# Mutating a nanobody against an HPF/RaiA family protein

A phenylalanine stands out from a helix of the target, an HPF/RaiA family ribosome-associated protein, with a leucine beside it and two arginines a turn away. The binder modelled against this site is a nanobody of 120 residues.

Target sequence: MKINVRSRTSQVTPSIREWAERRVLFALGQFSARLRVVHVCLSDENGPKGGADQRCLMEARMTPGRGVVAEDRDPDLYAAVSRAAERLGRRVREGLDRERSARRAAPSHRGSRRSGATP

Starting nanobody: EVQLVESGGGLVQPGGSLRLSCTTSTSLSRLYLVGWYRQAPGKQRELVASIFRSGPPLYADSMKGRFTISRDNARNTVFLEMNNLTTEDTAVYYCNAFLLTSGGRIEAYWGQGTQVTVSS

Predicted structure:
């Protein structure tokens, strides 16, 4: 998979880029075979007033499957990134679990046994 | 192409300690990330800890304070020190690593796993 980090409101520092990459791999690394790319979009939602919310929006593009989106906000951008990554990881896992359950319900799964025979 | 070999698993009593090792076939400096996952019987694989080429390691919240990930670059080895073990820590522990390829893709490699059993 690839990880792309961008900001709508400022330059992406090496520090926040590295943090975002680490948090994404920490949360999603086990799903890497199902991920094509994770887009991370950062923005300062406060403008001139300051102090309110830093925003992190993440999109995991699956292969195969639909994209998964998560976001979070915090006055501390590093915290917003951390929680967005955790939320994205949970949503990716939930999507994969739903996919697994749908396959189990299909008629072709009717004959699955532990005897080891495969049709 | 990258091979990972786990060792150090075994049987231990509750409250005991184990040190897992993951030896890599390439220099740790070439690996973007090395981590430990575990899978208990009937459960999904879950992250335990990760160590990066630079910066501090990260731990799953449930592992904080009991587990320590570290590395020895000279021996191409990453360690997981597990303390105050309980029966809930019984699982197969897997080493995992990520290599950045020339195309900018991050490729994952997995070890075969090492069994940890915590039983009185």
């Amino acid at each position: 998979m690839k990880i792309n980090v961008r900001s709508r409101t400022s330059q992406v520092t090496p520090s926040i880029r590295e943090w975002a990459e680490r948090r994404v791999l920490f949360a999603l690394g086990q799903f890497s075979a199902r991920l094509r790319v994770v887009h991370v979009c950062l923005s300062d939602e406060n403008g001139p007033k300051g102090g309110a919310d830093q925003r992190c929006l993440m999109e995991a593009r699956m292969t195969p499957g639909r994209g998964v989106v998560a976001e979070d906000r915090d006055p501390d951008l590093y915290a917003a990134v951390s929680r967005a990554a955790e939320r994205l990881g949970r949503r990716v896992r939930e999507g994969l679990d739903r996919e697994r359950s749908a396959r189990r319900a299909a008629p072709s799964h009717r004959g699955s046994r532990r005897s080891g025979a495969t049709p | 192409e990258v091979q990972l070999v786990e060792s150090g698993g075994g049987l231990v009593q509750p409250g005991g300690s184990l040190r897992l090792s993951c030896t890599t076939s390439t220099s740790l400096s070439r690996l973007y990330l090395v981590g430990w996952y575990r899978q208990a019987p009937g459960k999904q694989r879950e992250l335990v800890a990760s160590i990066f080429r630079s910066g501090p390691p990260l731990y799953a919240d449930s592992m904080k304070g009991r587990f320590t990930i570290s590395r020895d670059n000279a021996r191409n080895t990453v360690f997981l020190e597990m303390n105050n073990l309980t029966t809930e820590d019984t699982a197969v522990y897997y080493c995992n690593a990520f290599l950045l390829t020339s195309g900018g893709r991050i490729e994952a490699y997995w070890g075969q796993g090492t069994q940890v059993t915590v039983s009185s």

All structures are computed, and each outcome comes from comparing predicted interfaces rather than from measurement. Residues are numbered sequentially along each chain, without an antibody numbering scheme.

At the start, the binder's CDR1 and CDR2 loops lie against the target helix carrying Arg22, Leu25 and Phe26. CDR3 reaches the target's first strand and Gly29, while the framework meets target Phe26, Gln30, Arg93 and Asp97.

1. A108G removes the methyl group of Ala108 in CDR3, which only grazes target Ser32. The predicted effect on binding is neutral. Gly108 makes no steady contact, so the methyl group probably contributes little. The starting design is retained.

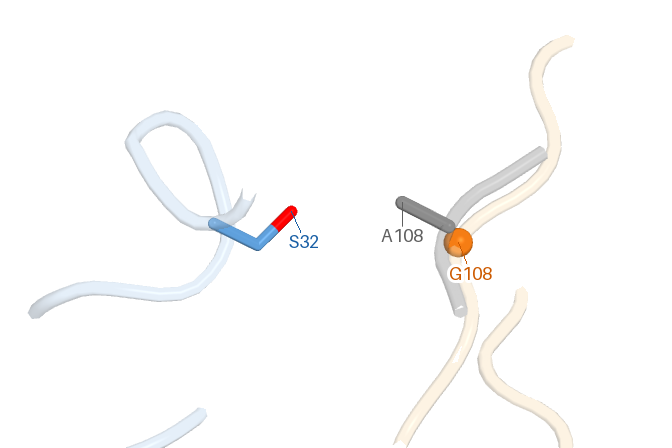
A108G beside target Ser32, with the old side chain in gray, the new residue in orange and the target in blue. The close-ups each come from a single predicted structure, whose polar contacts are dashed; the discussion ignores those that don't recur across predictions.

2. L33M+L58M replaces two binder leucines: Leu33 in CDR1, which rests on target Leu25, and Leu58 in CDR2, which lies against target Arg23 and Phe26. According to the prediction, the pair makes the binder better at holding the target, and both mutations are carried forward. The methionines keep the same partners, while binder Tyr32 gains packing against target Glu21, and binder Phe98 against target Leu25. Flexible, unbranched side chains may let the surfaces settle together, but neither mutation can be credited alone.

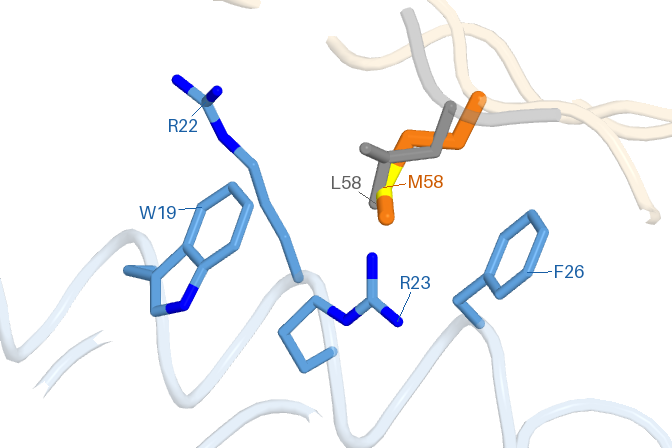
L58M with target Trp19, Arg22, Arg23 and Phe26.

3. F98L+R105P alters CDR3, where Phe98 touches target Leu25 and Gly29, and Arg105 leans on target Lys2. This variant is predicted to bind on a par with the best design so far and is set aside. Leu98 retains the contact with Leu25, Pro105 only brushes target Met1 and Lys2, and binder Gly103 loses its backbone hydrogen bond to Lys2. The mutations could each be neutral, or their effects could cancel.

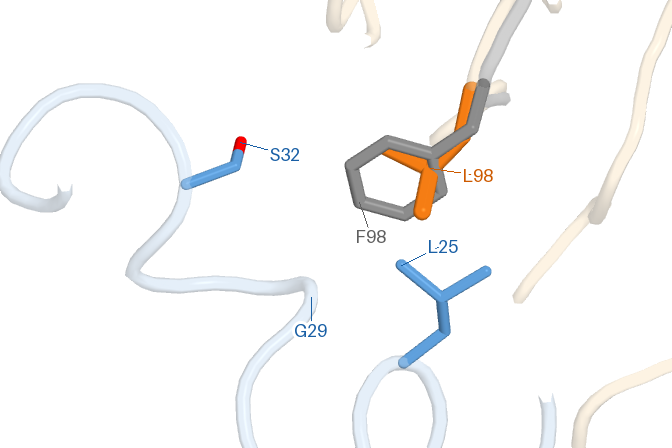
F98L with target Leu25, Gly29 and Ser32.

4. F98L alone replaces the ring lying on target Leu25 and Gly29. The computed result is a gain in binding over the best design so far, and the mutation is kept. Leu98 holds both contacts. Elsewhere, binder Arg45 gains a hydrogen bond to target Gln30, and binder Phe52 and Met58 reach target Phe26 and Trp19, respectively. The smaller side chain may allow a closer approach. By comparison, R105P appears to have cancelled this benefit in variant 3, perhaps by constraining the loop.

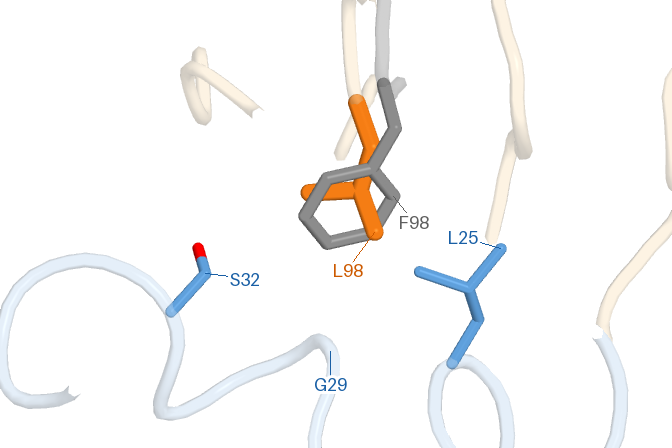
F98L with target Leu25, Gly29 and Ser32.

5. F52W+N96V enlarges Phe52 in CDR2, which sits against target Arg22, Leu25 and Phe26, and replaces Asn96 in CDR3, which skims target Gly29. After these mutations, the binder is expected to hold the target far more loosely, and neither is kept. Trp52 touches Arg22 and Leu25 but not Phe26, and Val96 has no stable partner. Binder Met33, Ser50 and Met58 each lose a packing contact. The indole may be too bulky, although an effect of Val96 cannot be excluded.

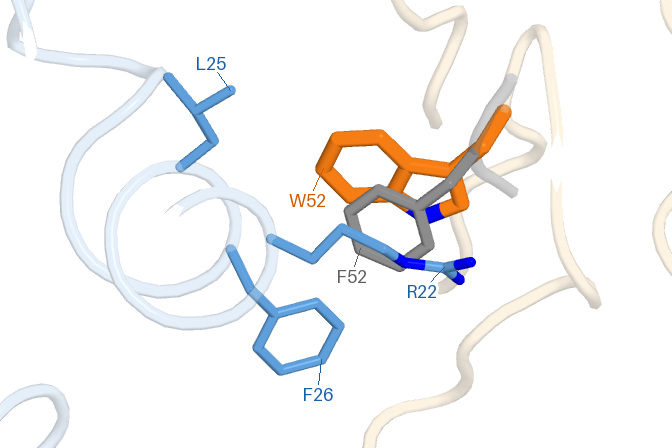
F52W with target Arg22, Leu25 and Phe26.

6. F52R puts a positive charge in place of the same ring, next to target Arg22, Leu25 and Phe26. The modelled grip loosens sharply, so Phe52 stays. Arg52 forms a salt bridge with target Glu18, but it leaves Leu25 and Phe26 and lies close to the like charge of Arg22. Binder Tyr32 and Tyr37 also lose hydrogen bonds. The salt bridge apparently cannot repay the lost contacts and the likely repulsion.

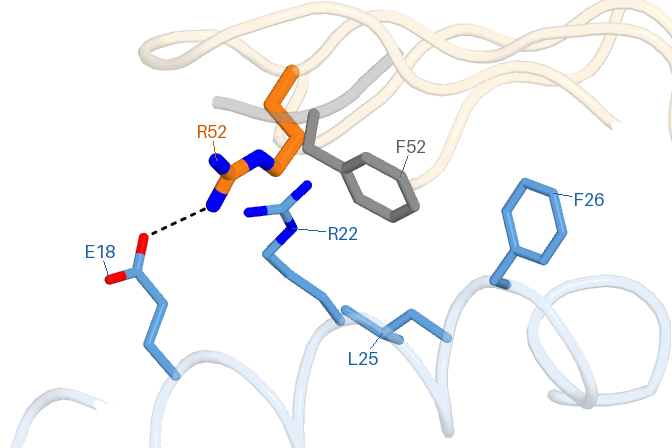
F52R with target Glu18, Arg22, Leu25 and Phe26.

7. M58L restores the original leucine where binder Met58 spans target Trp19, Arg22, Arg23 and Phe26. The computed outlook for binding is neutral, and Met58 remains. Leu58 keeps all these partners except Arg22, against which binder Pro56 now packs. Either aliphatic side chain seems adequate. This hints that L33M mattered in variant 2, although the background has since changed.

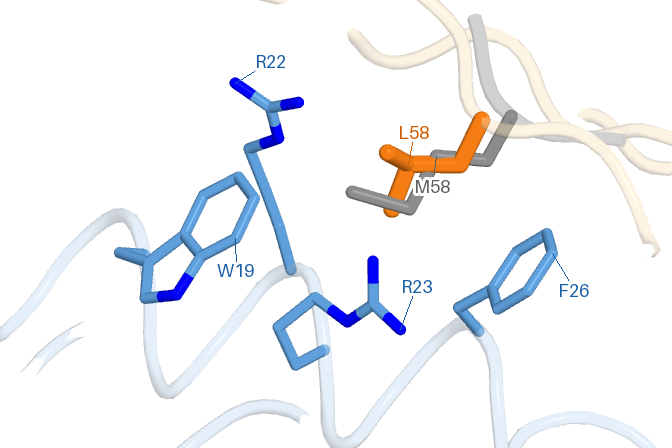
M58L with target Trp19, Arg22, Arg23 and Phe26.

8. A108Y installs a large aromatic group at binder Ala108, which scarcely reaches target Ser32. The prediction is that the binder becomes much worse at holding the target, so Ala108 is retained. Tyr108 gains contact with target Gly29, but binder Arg45 loses its hydrogen bond to target Gln30, and binder Phe52 and Ile106 part from target Phe26 and Ile3. Since glycine is tolerated here, the ring may act as a wedge that disturbs the wider interface.

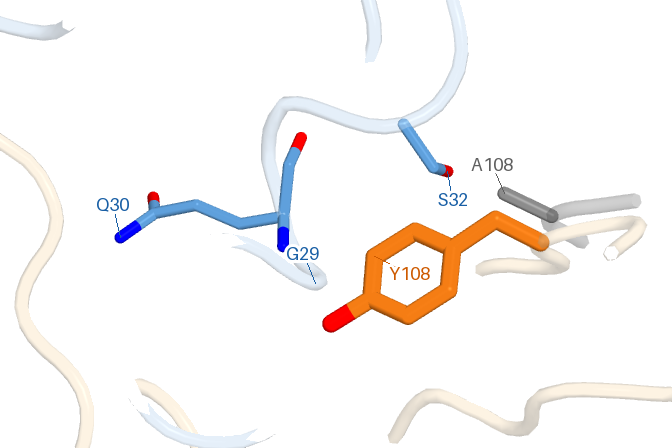
A108Y with target Gly29, Gln30 and Ser32.

9. F52L substitutes a smaller hydrophobic group for the binder ring that meets target Arg22, Leu25 and Phe26. Binding is predicted to be looser than in the best design so far, and the variant is dropped. Leu52 reaches only Arg22, and binder Ser50 and Met58 lose touch with target Phe26 and Trp19. Hydrophobicity alone seems insufficient: together with the tryptophan and arginine variants, this suggests that phenylalanine has the size and shape to suit this spot.

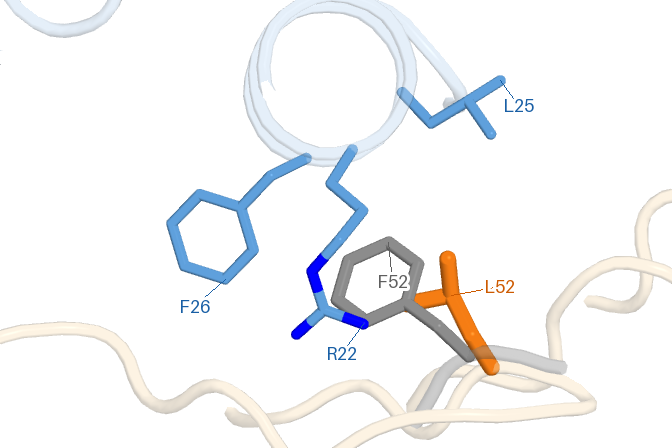
F52L with target Arg22, Leu25 and Phe26.

10. S50L replaces the small, polar Ser50 of CDR2, which adjoins target Phe26. The computed result is improved binding, and this variant becomes the best design so far. Leu50 also rests on Phe26, and the backbone of binder Pro56 regains a hydrogen bond to target Arg22. Leucine probably gives the aromatic ring a better nonpolar partner. The gain comes even though binder Met33, Phe52 and Met58 give up contacts with target Leu25, Phe26 and Trp19, respectively.

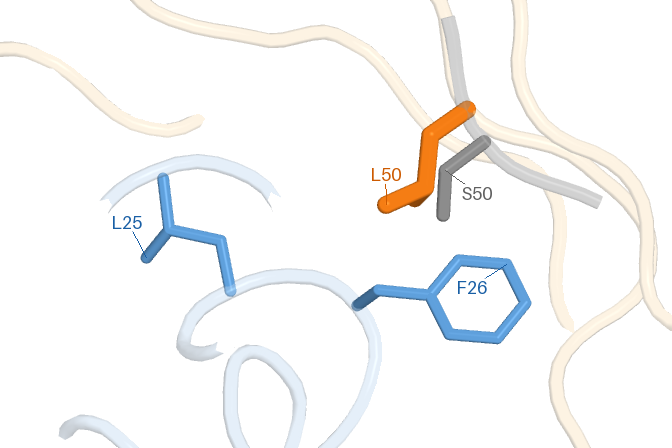
S50L with target Leu25 and Phe26.

11. M58F introduces a rigid ring where binder Met58 lies along target Arg22, Arg23 and Phe26. With this mutation, the binder is expected to hold on far more loosely, so Met58 stays. Phe58 touches only Phe26, and binder Pro56 loses its hydrogen bond to Arg22. The ring probably cannot fit against the stem of Arg23 as methionine and leucine do.

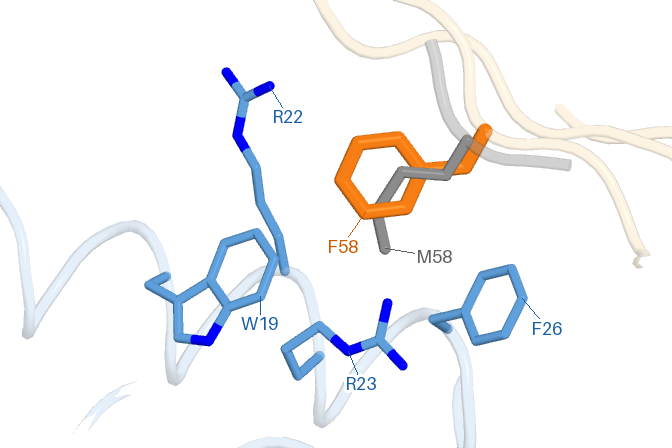
M58F with target Trp19, Arg22, Arg23 and Phe26.

12. L50F enlarges binder Leu50, which presses on target Phe26. The predicted grip weakens greatly, and Leu50 is retained. Phe50 finds no steady contact with the target. Binder Phe52 leaves target Leu25, which binder Met33 and Ile106 now touch, and binder Ser54 gains a hydrogen bond to target Glu18. This rearrangement suggests that the space beside Phe26 accommodates leucine but not a second ring.

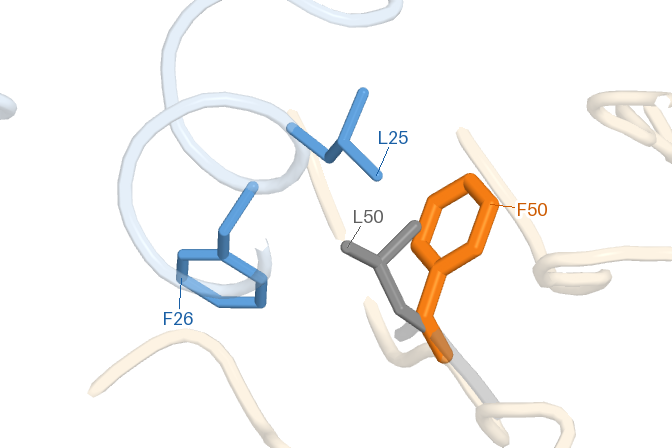
L50F with target Leu25 and Phe26.

13. R105E reverses the charge of binder Arg105, which lies against target Lys2. The expected effect on binding is neutral, and Arg105 stays. Glu105 shifts to target Met1, packing against it and forming a hydrogen bond to its backbone. No salt bridge with Lys2 appears, so charge seems to matter little here.

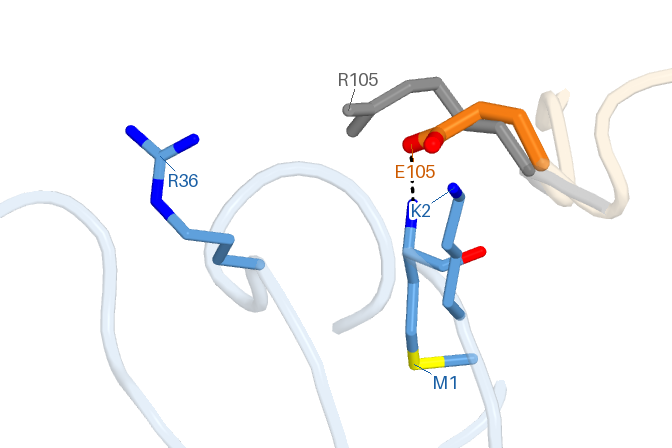
R105E with target Met1, Lys2 and Arg36.

14. G103S adds a small side chain to Gly103 in CDR3, whose backbone forms a hydrogen bond with target Lys2. According to the prediction, the binder is no better or worse at holding the target, and Gly103 remains. Ser103 makes the same bond, as is reasonable for an interaction that needs no side chain.

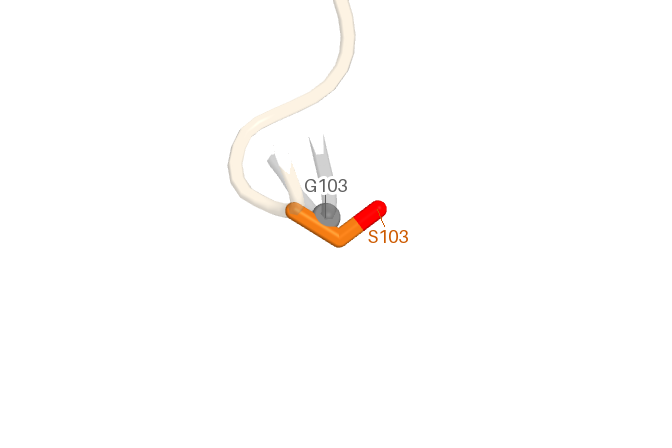
G103S, with no target residue near enough to be drawn.

15. Y59H exchanges one ring for another at Tyr59 in CDR2, which has only a glancing contact with target Phe26. Modelled binding is level with the best design so far, which is unchanged. His59 touches Phe26 just as lightly, suggesting that this side chain is peripheral to the interface.

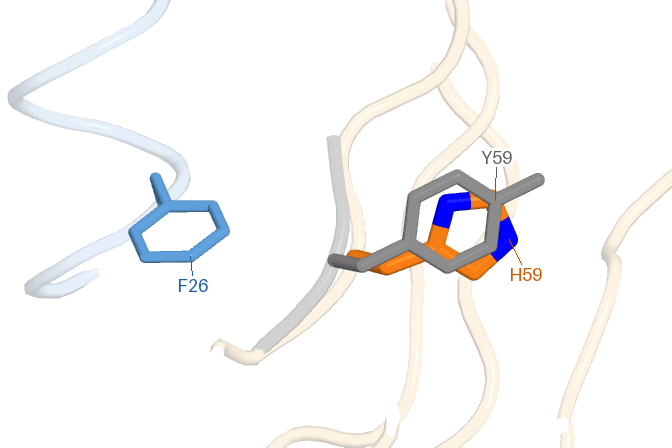
Y59H with target Phe26.

16. L50P+Y59V changes two binder neighbours of target Phe26: Leu50, which packs against it, and Tyr59, which grazes it. The computed result is a large loss of binding, and neither mutation is kept. Pro50 still meets Phe26, Val59 remains marginal, and binder Ile106 loses its packing against target Met1. These modest changes do not explain so large a loss. Proline may disturb the strand supporting CDR2, but the two mutations are not tested separately.

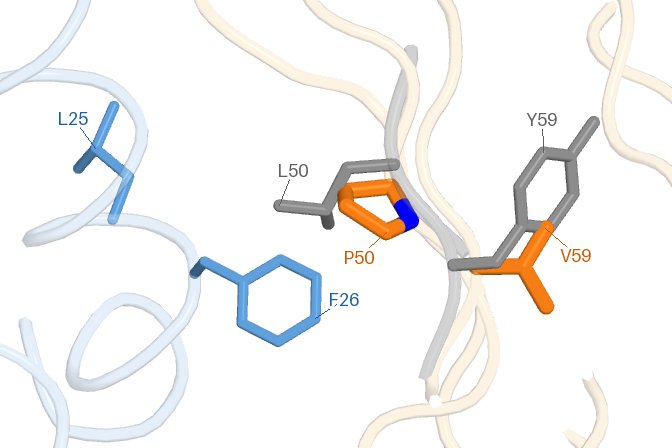
L50P+Y59V with target Leu25 and Phe26.

17. P56R+L98F replaces binder Pro56, whose backbone forms a hydrogen bond with target Arg22, and restores phenylalanine at binder Leu98, which touches target Leu25. After both changes, the predicted hold is far looser, and the variant is discarded. Arg56 brings a like charge near Arg22, which loses its bonds to the binder backbone at positions 54 and 56. Phe98 touches target Leu25 and Gly29, while binder Phe52 leaves Leu25. Repulsion is a plausible cause, but reversing the favorable F98L probably contributes too.

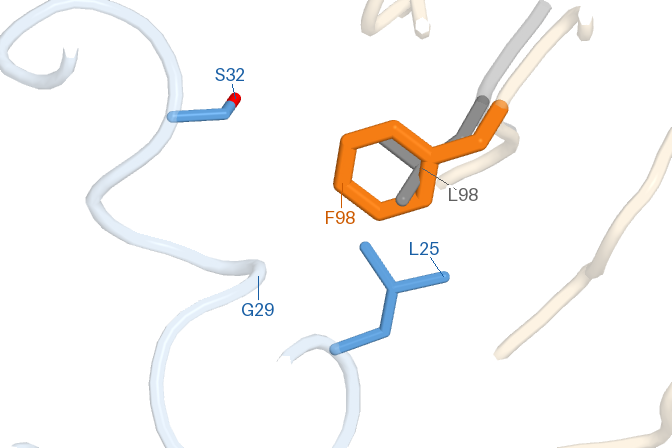
L98F with target Leu25, Gly29 and Ser32.

The best design overall is variant 10, which carries L33M+S50L+L58M+F98L. It is predicted to bind far better than the starting nanobody, and its interface is modelled with confidence.

Final nanobody: EVQLVESGGGLVQPGGSLRLSCTTSTSLSRLYMVGWYRQAPGKQRELVALIFRSGPPMYADSMKGRFTISRDNARNTVFLEMNNLTTEDTAVYYCNALLLTSGGRIEAYWGQGTQVTVSS

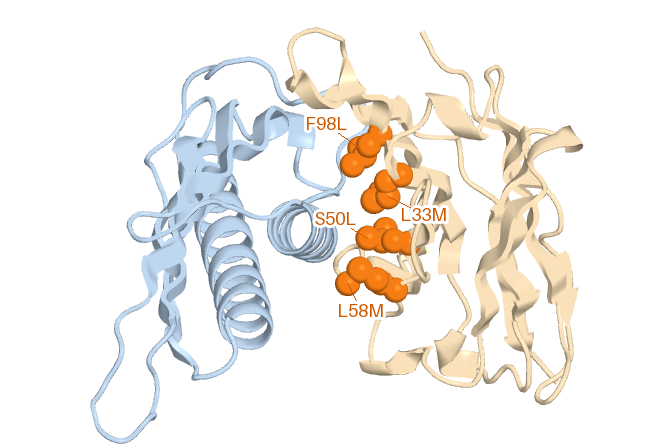
The final complex, with the target in pale blue, the binder in pale orange and the side chains that differ from the start as orange spheres.

For this target, the predictions favor closely fitted nonpolar side chains around its Arg22, Leu25 and Phe26. On the binder, that means leucine at 50, phenylalanine at 52, methionine or leucine at 58, and leucine at 98. Met33 is compatible with this arrangement, although its own contribution is unresolved.

Hydrogen bonds surround this patch in the final model. Binder Tyr32 bonds to target Glu21, binder Gln44 and Arg45 engage target Gln30, Arg93 and Asp97 between them, and the binder backbone bonds to target Met1, Lys2 and Arg22. Binder positions 59, 103 and 105 tolerate histidine, serine and glutamate, respectively, without benefit.

The predictions disfavor phenylalanine at binder positions 50 and 58, bulk at 108, and positive charge near target Arg22. Tryptophan at 52 and proline at 50 or 105 also look unfavorable, although that evidence comes from paired mutations. Above all, they favor side chains that fill the space along the target helix without displacing the rest of the interface.